Engineer: The target is a rubrerythrin diiron-binding domain-containing protein from Calditrichota.

Target sequence: MSKLSPESLHALLMAMQNEQDTVQIYEHMLRHVTNPQARELLHRLIVEEHNHEQKIKERFFEGGGEMVEESKIIGMDEKFPDRGQIFHVELENCNVSELVNIAIESEQMNRDFYRSQEKRARHNEVKEIFKWLAEQEEIHISNLRNEYGSYLT

Starting minibinder: MLEEIIEFLREFYPGLSDEEVEIIAEAVEEYLEENGYEFDEDAHAFVRVAVETPKGKYPVPVPVRRRRR

The predicted pose of the binder on its target:
Amino acid sequence: MSKLSPESLHALLMAMQNEQDTVQIYEHMLRHVTNPQARELLHRLIVEEHNHEQKIKERFFEGGGEMVEESKIIGMDEKFPDRGQIFHVELENCNVSELVNIAIESEQMNRDFYRSQEKRARHNEVKEIFKWLAEQEEIHISNLRNEYGSYLT
Amino acid sequence: MLEEIIEFLREFYPGLSDEEVEIIAEAVEEYLEENGYEFDEDAHAFVRVAVETPKGKYPVPVPVRRRRR
């Protein structure tokens, strides 16, 4: 296994984060959606995102990446400007239609990021995983668009 | 180190203001310094620092090496 560049390793870590963020959106949608077929779609999408994350993680470590540590920084409340809540919509305040749109937008942003990383990557192994991820996100976008009204009506 | 973290935040979280970016970047840099890490763009070792703010969590992966005292 050849070592990947630090730039490629960094991009893979961001891809891992993107997949985790999308799972959170789908998990939140499950708290609002009661239609059995829509719920089944969401569960399938969550499983697929976890599989994506695992595949990205494998490439990262096979490419010589190391996670020295992961940590949490607590509480920036007093220093942080408190104006963002006006323009930052929390998922709990969204109806189902808004959540579907947020999920589609998230998948579109992820797809575009993966396409960009595919074009920038110097290693074929990295090009291939980002190409594959972009294709997977397109399928997810299609599933959300084609099944949205059918399951929620 | 701070400059590189700021550049990352602007690229990956474009919805943050310049003030918000600077606050988050300073928190990440402070954490790395307190734990003996230095930024190394050529490193294969990463520390992932998640900054939790009222607007959300902002994970920042940083390529690092151990500081030599």

Analyst: All structures and binding changes here are computed predictions, not measurements.

Engineer: The first step swaps binder Val49Phe and Glu52Ser. Val49 has no stable contact, and Glu52 grazes target Ile73, Gly75 and Met76. What happens?

Analyst: The result is a better predicted binder and becomes the incumbent. Phe49 rests on target Lys72 and Ile74, while Ser52 forms backbone hydrogen bonds with target Ile74 and Met76. Added packing and longer strand pairing probably help, though neither swap is isolated.

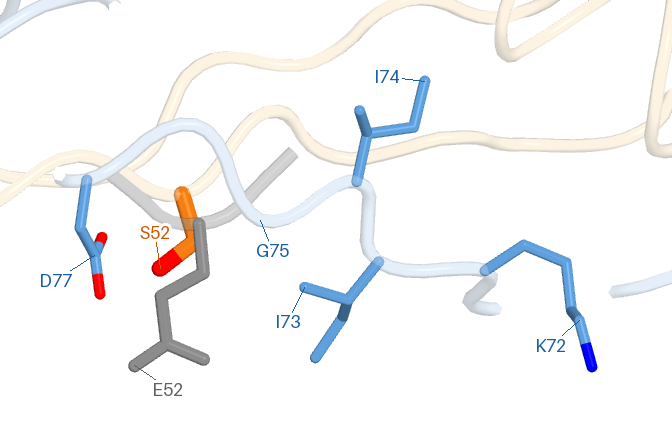
Glu52Ser beside target Lys72 to Gly75, with the old side chain gray, the new one orange and target residues blue. Throughout, dashed lines are the polar contacts of just the one model drawn; some don't hold up in repeat predictions, and the text doesn't count them.

Engineer: What about His44Tyr? The histidine lies against target Pro6, Leu9 and Gly64 and hydrogen-bonds to the backbones of Leu4 and Glu66.

Analyst: That gives a poorer predicted binder. Tyrosine keeps those contacts and adds packing on target Lys3 and Leu4, but hydrogen bonds to target His10 and Arg83 disappear elsewhere. The local contacts don't explain the decline.

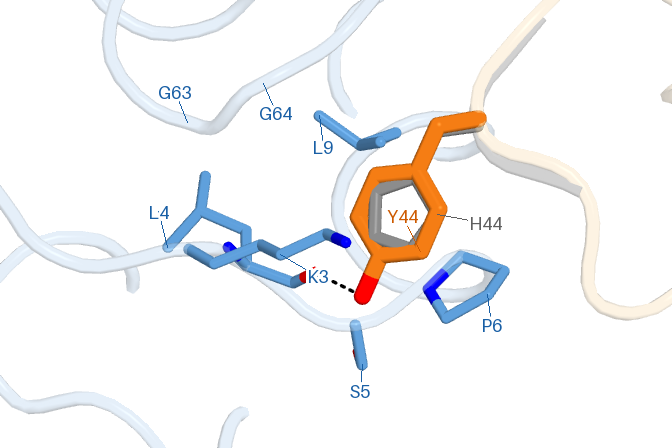
His44Tyr near target Lys3, Leu4, Pro6 and Leu9.

Engineer: Next come Ile24Asp, Ala50Asn, Lys55Arg and Tyr58Arg. Ile24 brushes target Ile74 and Met76, Ala50 pairs with the target's strand, and Lys55 and Tyr58 lean on its Arg83 region.

Analyst: This is a far poorer predicted binder, with no reliable placement. Aspartate near hydrophobic residues, or arginines near target Arg83, could be responsible.

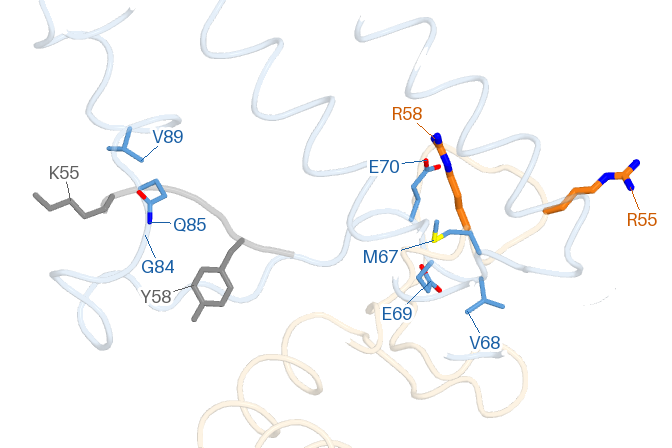
Lys55Arg and Tyr58Arg laid onto the earlier pose, with target Met67 to Glu70, Gly84 and Gln85.

Engineer: And Gly15Ala, Ala27Gln, Tyr37Glu and Asp42Pro? Gly15's backbone bonds to target Arg83, Ala27 touches target Ile74, Tyr37 meets target Val68 and Glu69, and Asp42 skims target Pro6.

Analyst: Again we get a much poorer predicted binder, and its position is uncertain. Glu37 might repel target Glu69, and Gln27 might crowd target Ile74.

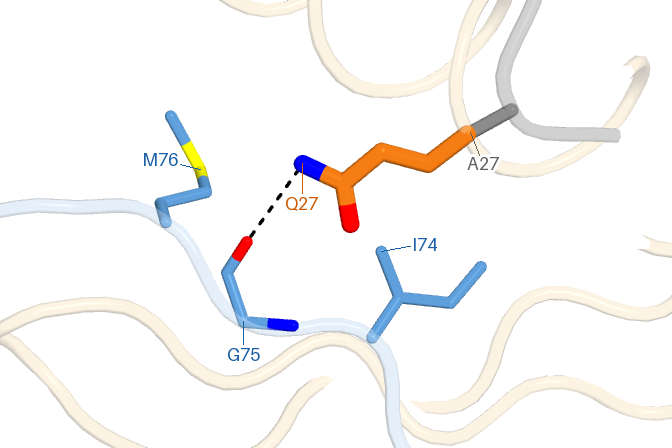
Ala27Gln beside target Ile74, Gly75 and Met76.

Engineer: How do His44Val and Gly56Arg fare? His44 still sits by target Leu4 and Leu9, while Gly56 only grazes the loop around target Arg83.

Analyst: They make a far poorer predicted binder that finds no dependable pose. Valine cannot make a side-chain hydrogen bond, and arginine may not suit the binder's loop.

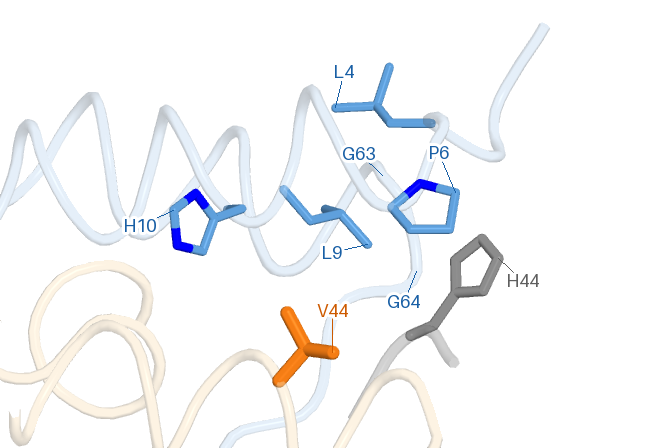
His44Val laid onto the earlier pose, near target Leu4, Pro6 and Leu9.

Engineer: Consider Tyr31Phe and Lys55Glu. Tyr31 hydrogen-bonds to target Glu69 and rests on Lys72; Lys55 contacts target Asp82 to Gly84 and Glu90.

Analyst: The pair yields a poorer predicted binder. Phe31 still packs but loses the hydrogen bond, and Glu55 hardly reaches the target. Perhaps the missing hydroxyl matters, or the acid is unwelcome near target Asp82 and Glu90.

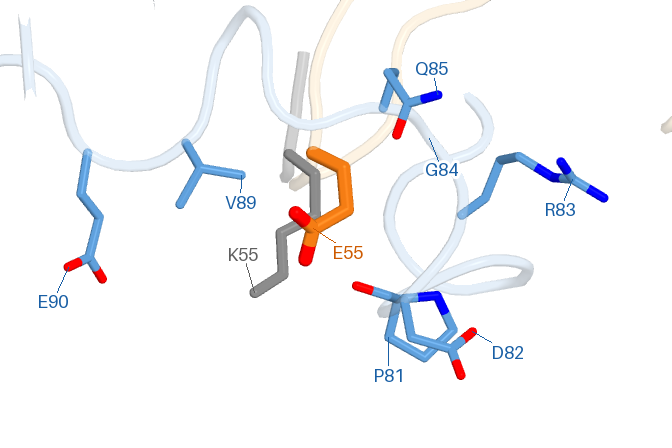
Lys55Glu near target Asp82, Arg83 and Glu90.

Engineer: Now Ala43Asp, His44Asp, Phe49Val and Pro61Val. Ala43 brushes target Pro6, His44 meets target Leu9, Phe49 covers target Lys72 and Ile74, and Pro61 contacts target His10, Leu13 and Met14.

Analyst: It is a poorer predicted binder, without a trustworthy pose. Removing two aromatic rings and putting acids beside nonpolar surface are plausible causes.

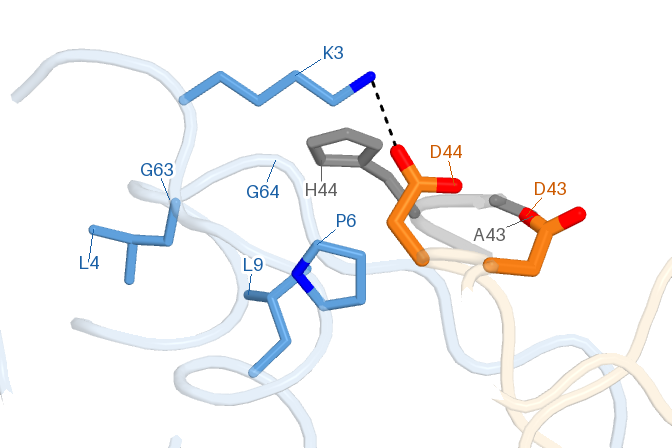
His44Asp and Ala43Asp near target Lys3, Pro6 and Leu9.

Engineer: What of Tyr31Arg with Arg48Ala? Tyr31 bonds to target Glu69. Arg48 bonds to target Gln17, lies on Met67 and pairs through its backbone with Glu69 and Lys72.

Analyst: A poorer predicted binder results, and its placement is unclear. Alanine cannot span the gap to target Gln17, and Arg31 may repel target Lys72.

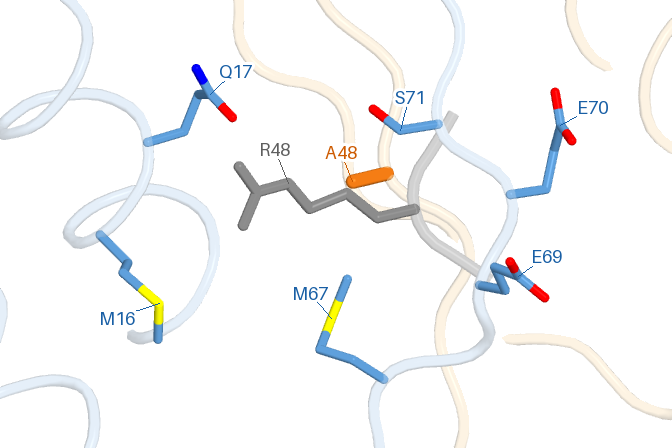
Arg48Ala with target Gln17, Met67 and Glu69.

Engineer: Take Thr53Asn alone. This loop threonine touches target Arg83 and hydrogen-bonds to its backbone.

Analyst: The new incumbent is this variant, a better predicted binder. Asn53 lies against target Met76 and bonds to the backbone of Phe80, while binder Lys55 gains backbone pairing with target His88. The loop seems to settle more favorably in this background.

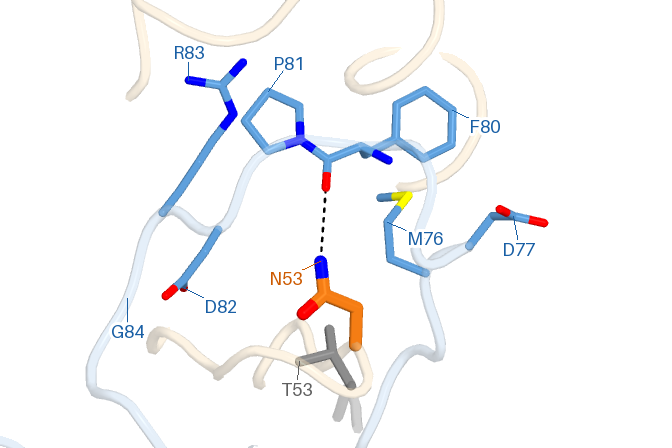
Thr53Asn near target Met76, Phe80 and Arg83.

Engineer: Then Tyr13Phe, Phe49Leu, Ser52Ile and Pro54Gln? Tyr13 bonds to target His10 and touches Met14, Phe49 and Ser52 engage the target strand around Ile74, and Pro54 meets target Glu78.

Analyst: Together they produce a much poorer predicted binder. The pose shifts, Leu49 just grazes target Ser71, and the other three lose stable contact. Several supports probably fail together.

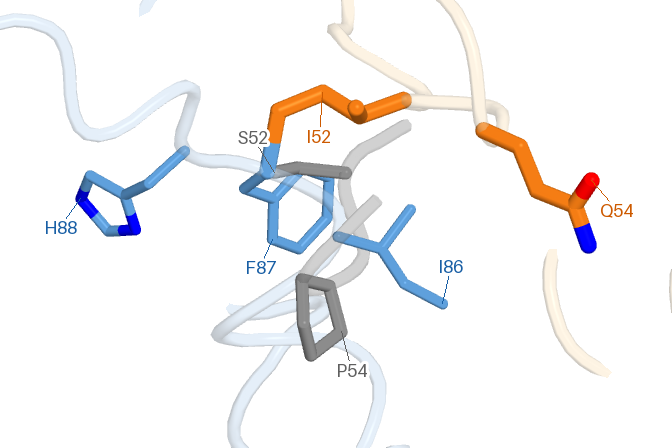
Ser52Ile and Pro54Gln, with the old binder laid onto the new pose, near target Ile86, Phe87 and His88.

Engineer: What about Ala50Gln with Asn53Thr? Ala50 pairs with the backbones of target Lys72 and Ile74, and Asn53 contacts target Met76 and Phe80.

Analyst: This is a better predicted binder, so both swaps carry forward. Gln50 keeps the pairing, packs against target Ile73 and hydrogen-bonds to Gln17. The restored Thr53 makes only light contact, so glutamine's reach is the likelier benefit.

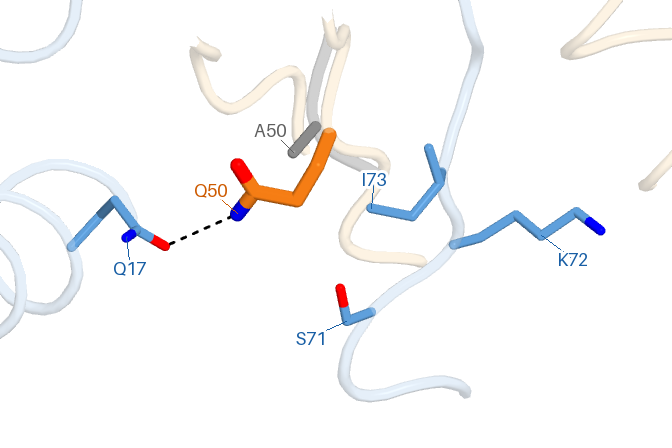
Ala50Gln with target Gln17, Lys72 and Ile73.

Engineer: Next are Gly15Val, Glu20His and Phe49Met. Gly15 bonds to target Arg83; Glu20 forms a salt bridge with it and touches target Met76 and Phe80; Phe49 covers target Lys72 and Ile74.

Analyst: The variant is a far poorer predicted binder with no settled pose. Losing the acid, the ring or glycine's backbone freedom could each contribute.

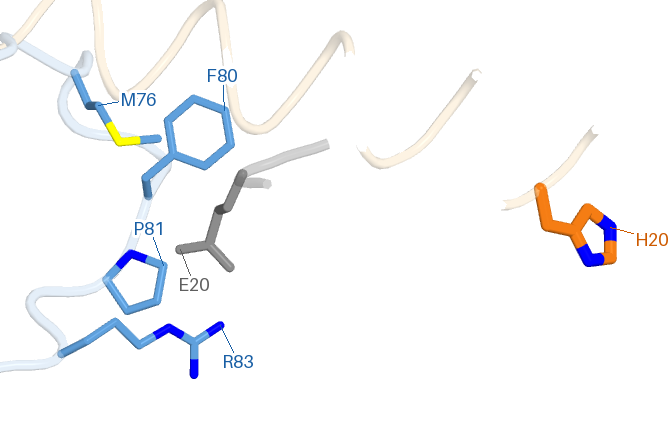
Glu20His laid onto the earlier pose, near target Met76, Phe80 and Arg83.

Engineer: And Phe46Tyr? The ring sits among target Leu9, His10, Leu13 and Phe60, and its backbone pairs with target Glu66 and Val68.

Analyst: One added hydroxyl makes a far poorer predicted binder that cannot be placed reliably. The largely hydrophobic pocket probably lacks room or a hydrogen-bond partner for it.

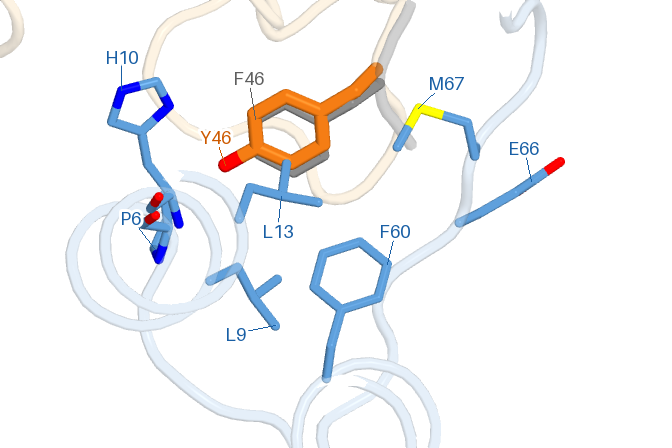
Phe46Tyr among target Leu9, His10, Leu13 and Phe60.

Engineer: How about Pro61Val and Val64Ala? Pro61 rests on target His10, Leu13 and Met14, with a backbone bond to His10. Val64 skims target Val68.

Analyst: That combination is a poorer predicted binder. Val61 loses the bond and the Met14 contact, Ala64 has no stable contact, and binder Gln50 lets go of target Gln17. Branched valine may sit awkwardly against the target helix.

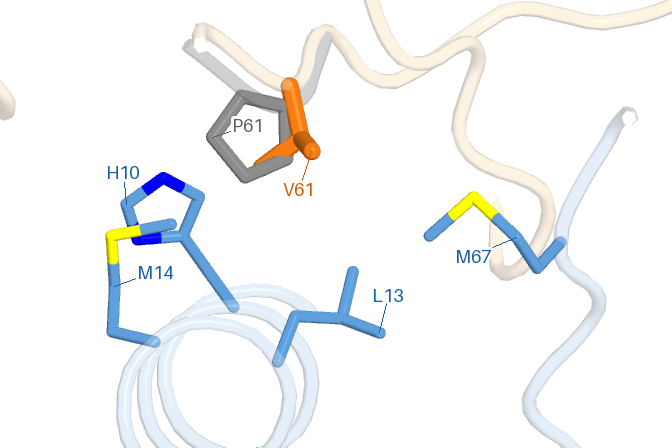
Pro61Val beside target His10, Leu13 and Met14.

Engineer: Now Glu19Gln, Lys57Ile and Tyr58Glu. Glu19 forms a salt bridge with target Lys79 and touches Phe80, Lys57's backbone bonds to target Asp82, and Tyr58 lies on target Arg83 and Gly84.

Analyst: Out comes a much poorer predicted binder. Gln19 keeps only its packing, while Ile57 and Glu58 disengage. Release of this target loop may contribute, though the contacts alone don't settle it.

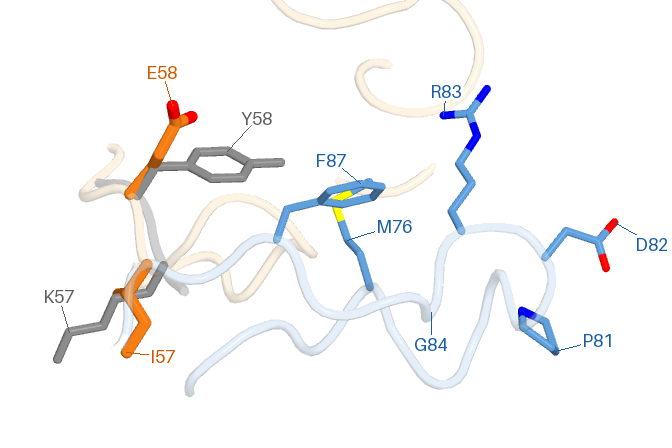
Tyr58Glu and Lys57Ile near target Asp82, Arg83 and Gly84.

Engineer: What about Ala43Ser, His44Tyr and Pro61Ala? Ala43 grazes target Pro6; His44 touches target Lys3, Leu9 and Gly64 and bonds to Leu4 and Glu66; Pro61 still meets target His10, Leu13 and Met14.

Analyst: These give a better predicted binder, which takes over as incumbent. Ser43 stays peripheral, and Tyr44 adds packing on target Leu4 and Pro6. Ala61 keeps the Leu13 contact and the His10 bond that valine lost. Binder Tyr31 and Val51 gain contact with target Ile74, although bonds to target Lys79 and Arg83 vanish. Since His44Tyr alone did worse earlier, its value likely depends on the surrounding sequence.

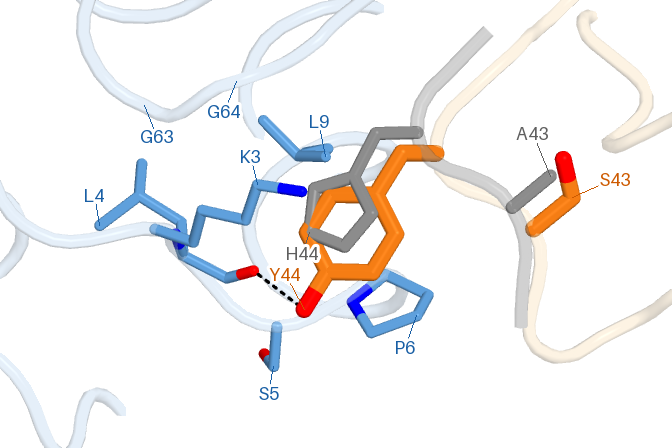
His44Tyr and Ala43Ser near target Leu4, Pro6 and Leu9.

Engineer: And Tyr37Phe, Ser52Ala, Lys55Gly and Tyr58Lys? Tyr37 rests on target Val68, Ser52 pairs with target Ile74 and Met76, and Lys55 and Tyr58 now have no lasting contacts.

Analyst: All four are kept, as the variant is a better predicted binder. Phe37 stays on target Val68. Ala52 gives up pairing with target Met76 but packs against it and Gly75, still bonded to Ile74. Gly55 brushes target Arg83, and Lys58 remains free. Closer nonpolar packing may help, but no swap is isolated.

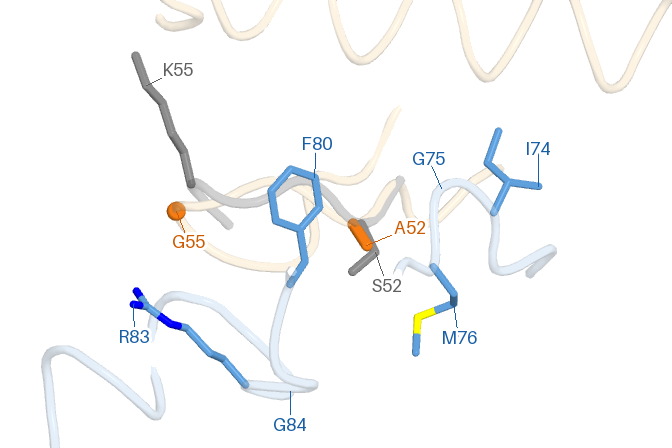
Ser52Ala and Lys55Gly near target Ile74, Gly75, Met76 and Arg83.

Engineer: Which design is best overall?

Analyst: That last incumbent, a far better predicted binder than the start, with a confidently modelled interface.

Final sequence: MLEEIIEFLREFYPGLSDEEVEIIAEAVEEYLEENGFEFDEDSYAFVRFQVATPGGKKPVAVPVRRRRR

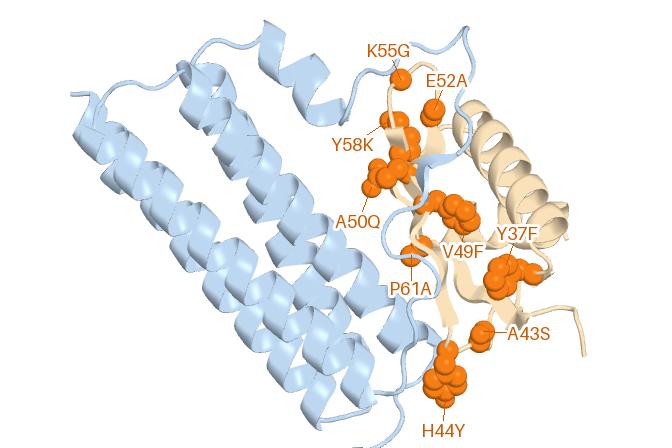
The whole final complex, with the target pale blue, the binder pale orange and side chains that differ from the start as orange spheres.

Engineer: So what does this target want?

Analyst: The predictions favor backbone pairing between binder residues 44 to 52 and target Glu66 to Ile74. The clearest side-chain preference is binder Phe46, in the pocket of target Leu9, His10, Leu13 and Phe60.

Other preferences come mostly from combined swaps and are less certain. On the binder, they favor Phe49 and Tyr31 over target Lys72 and Ile74, a histidine or tyrosine at 44, and long polar Arg48 reaching target Gln17 and Gln20. Gln50 suits the surface at target Ile73, small serine or alanine suits 52, and proline or alanine at 61 preserves the backbone bond to target His10.

Avoid a hydroxyl on the binder's ring at 46. Be wary, too, of losing its rings at 44 and 49, branching at 52 or 61, replacing its Gly15, and adding acids beside the target's hydrophobic or acidic patches.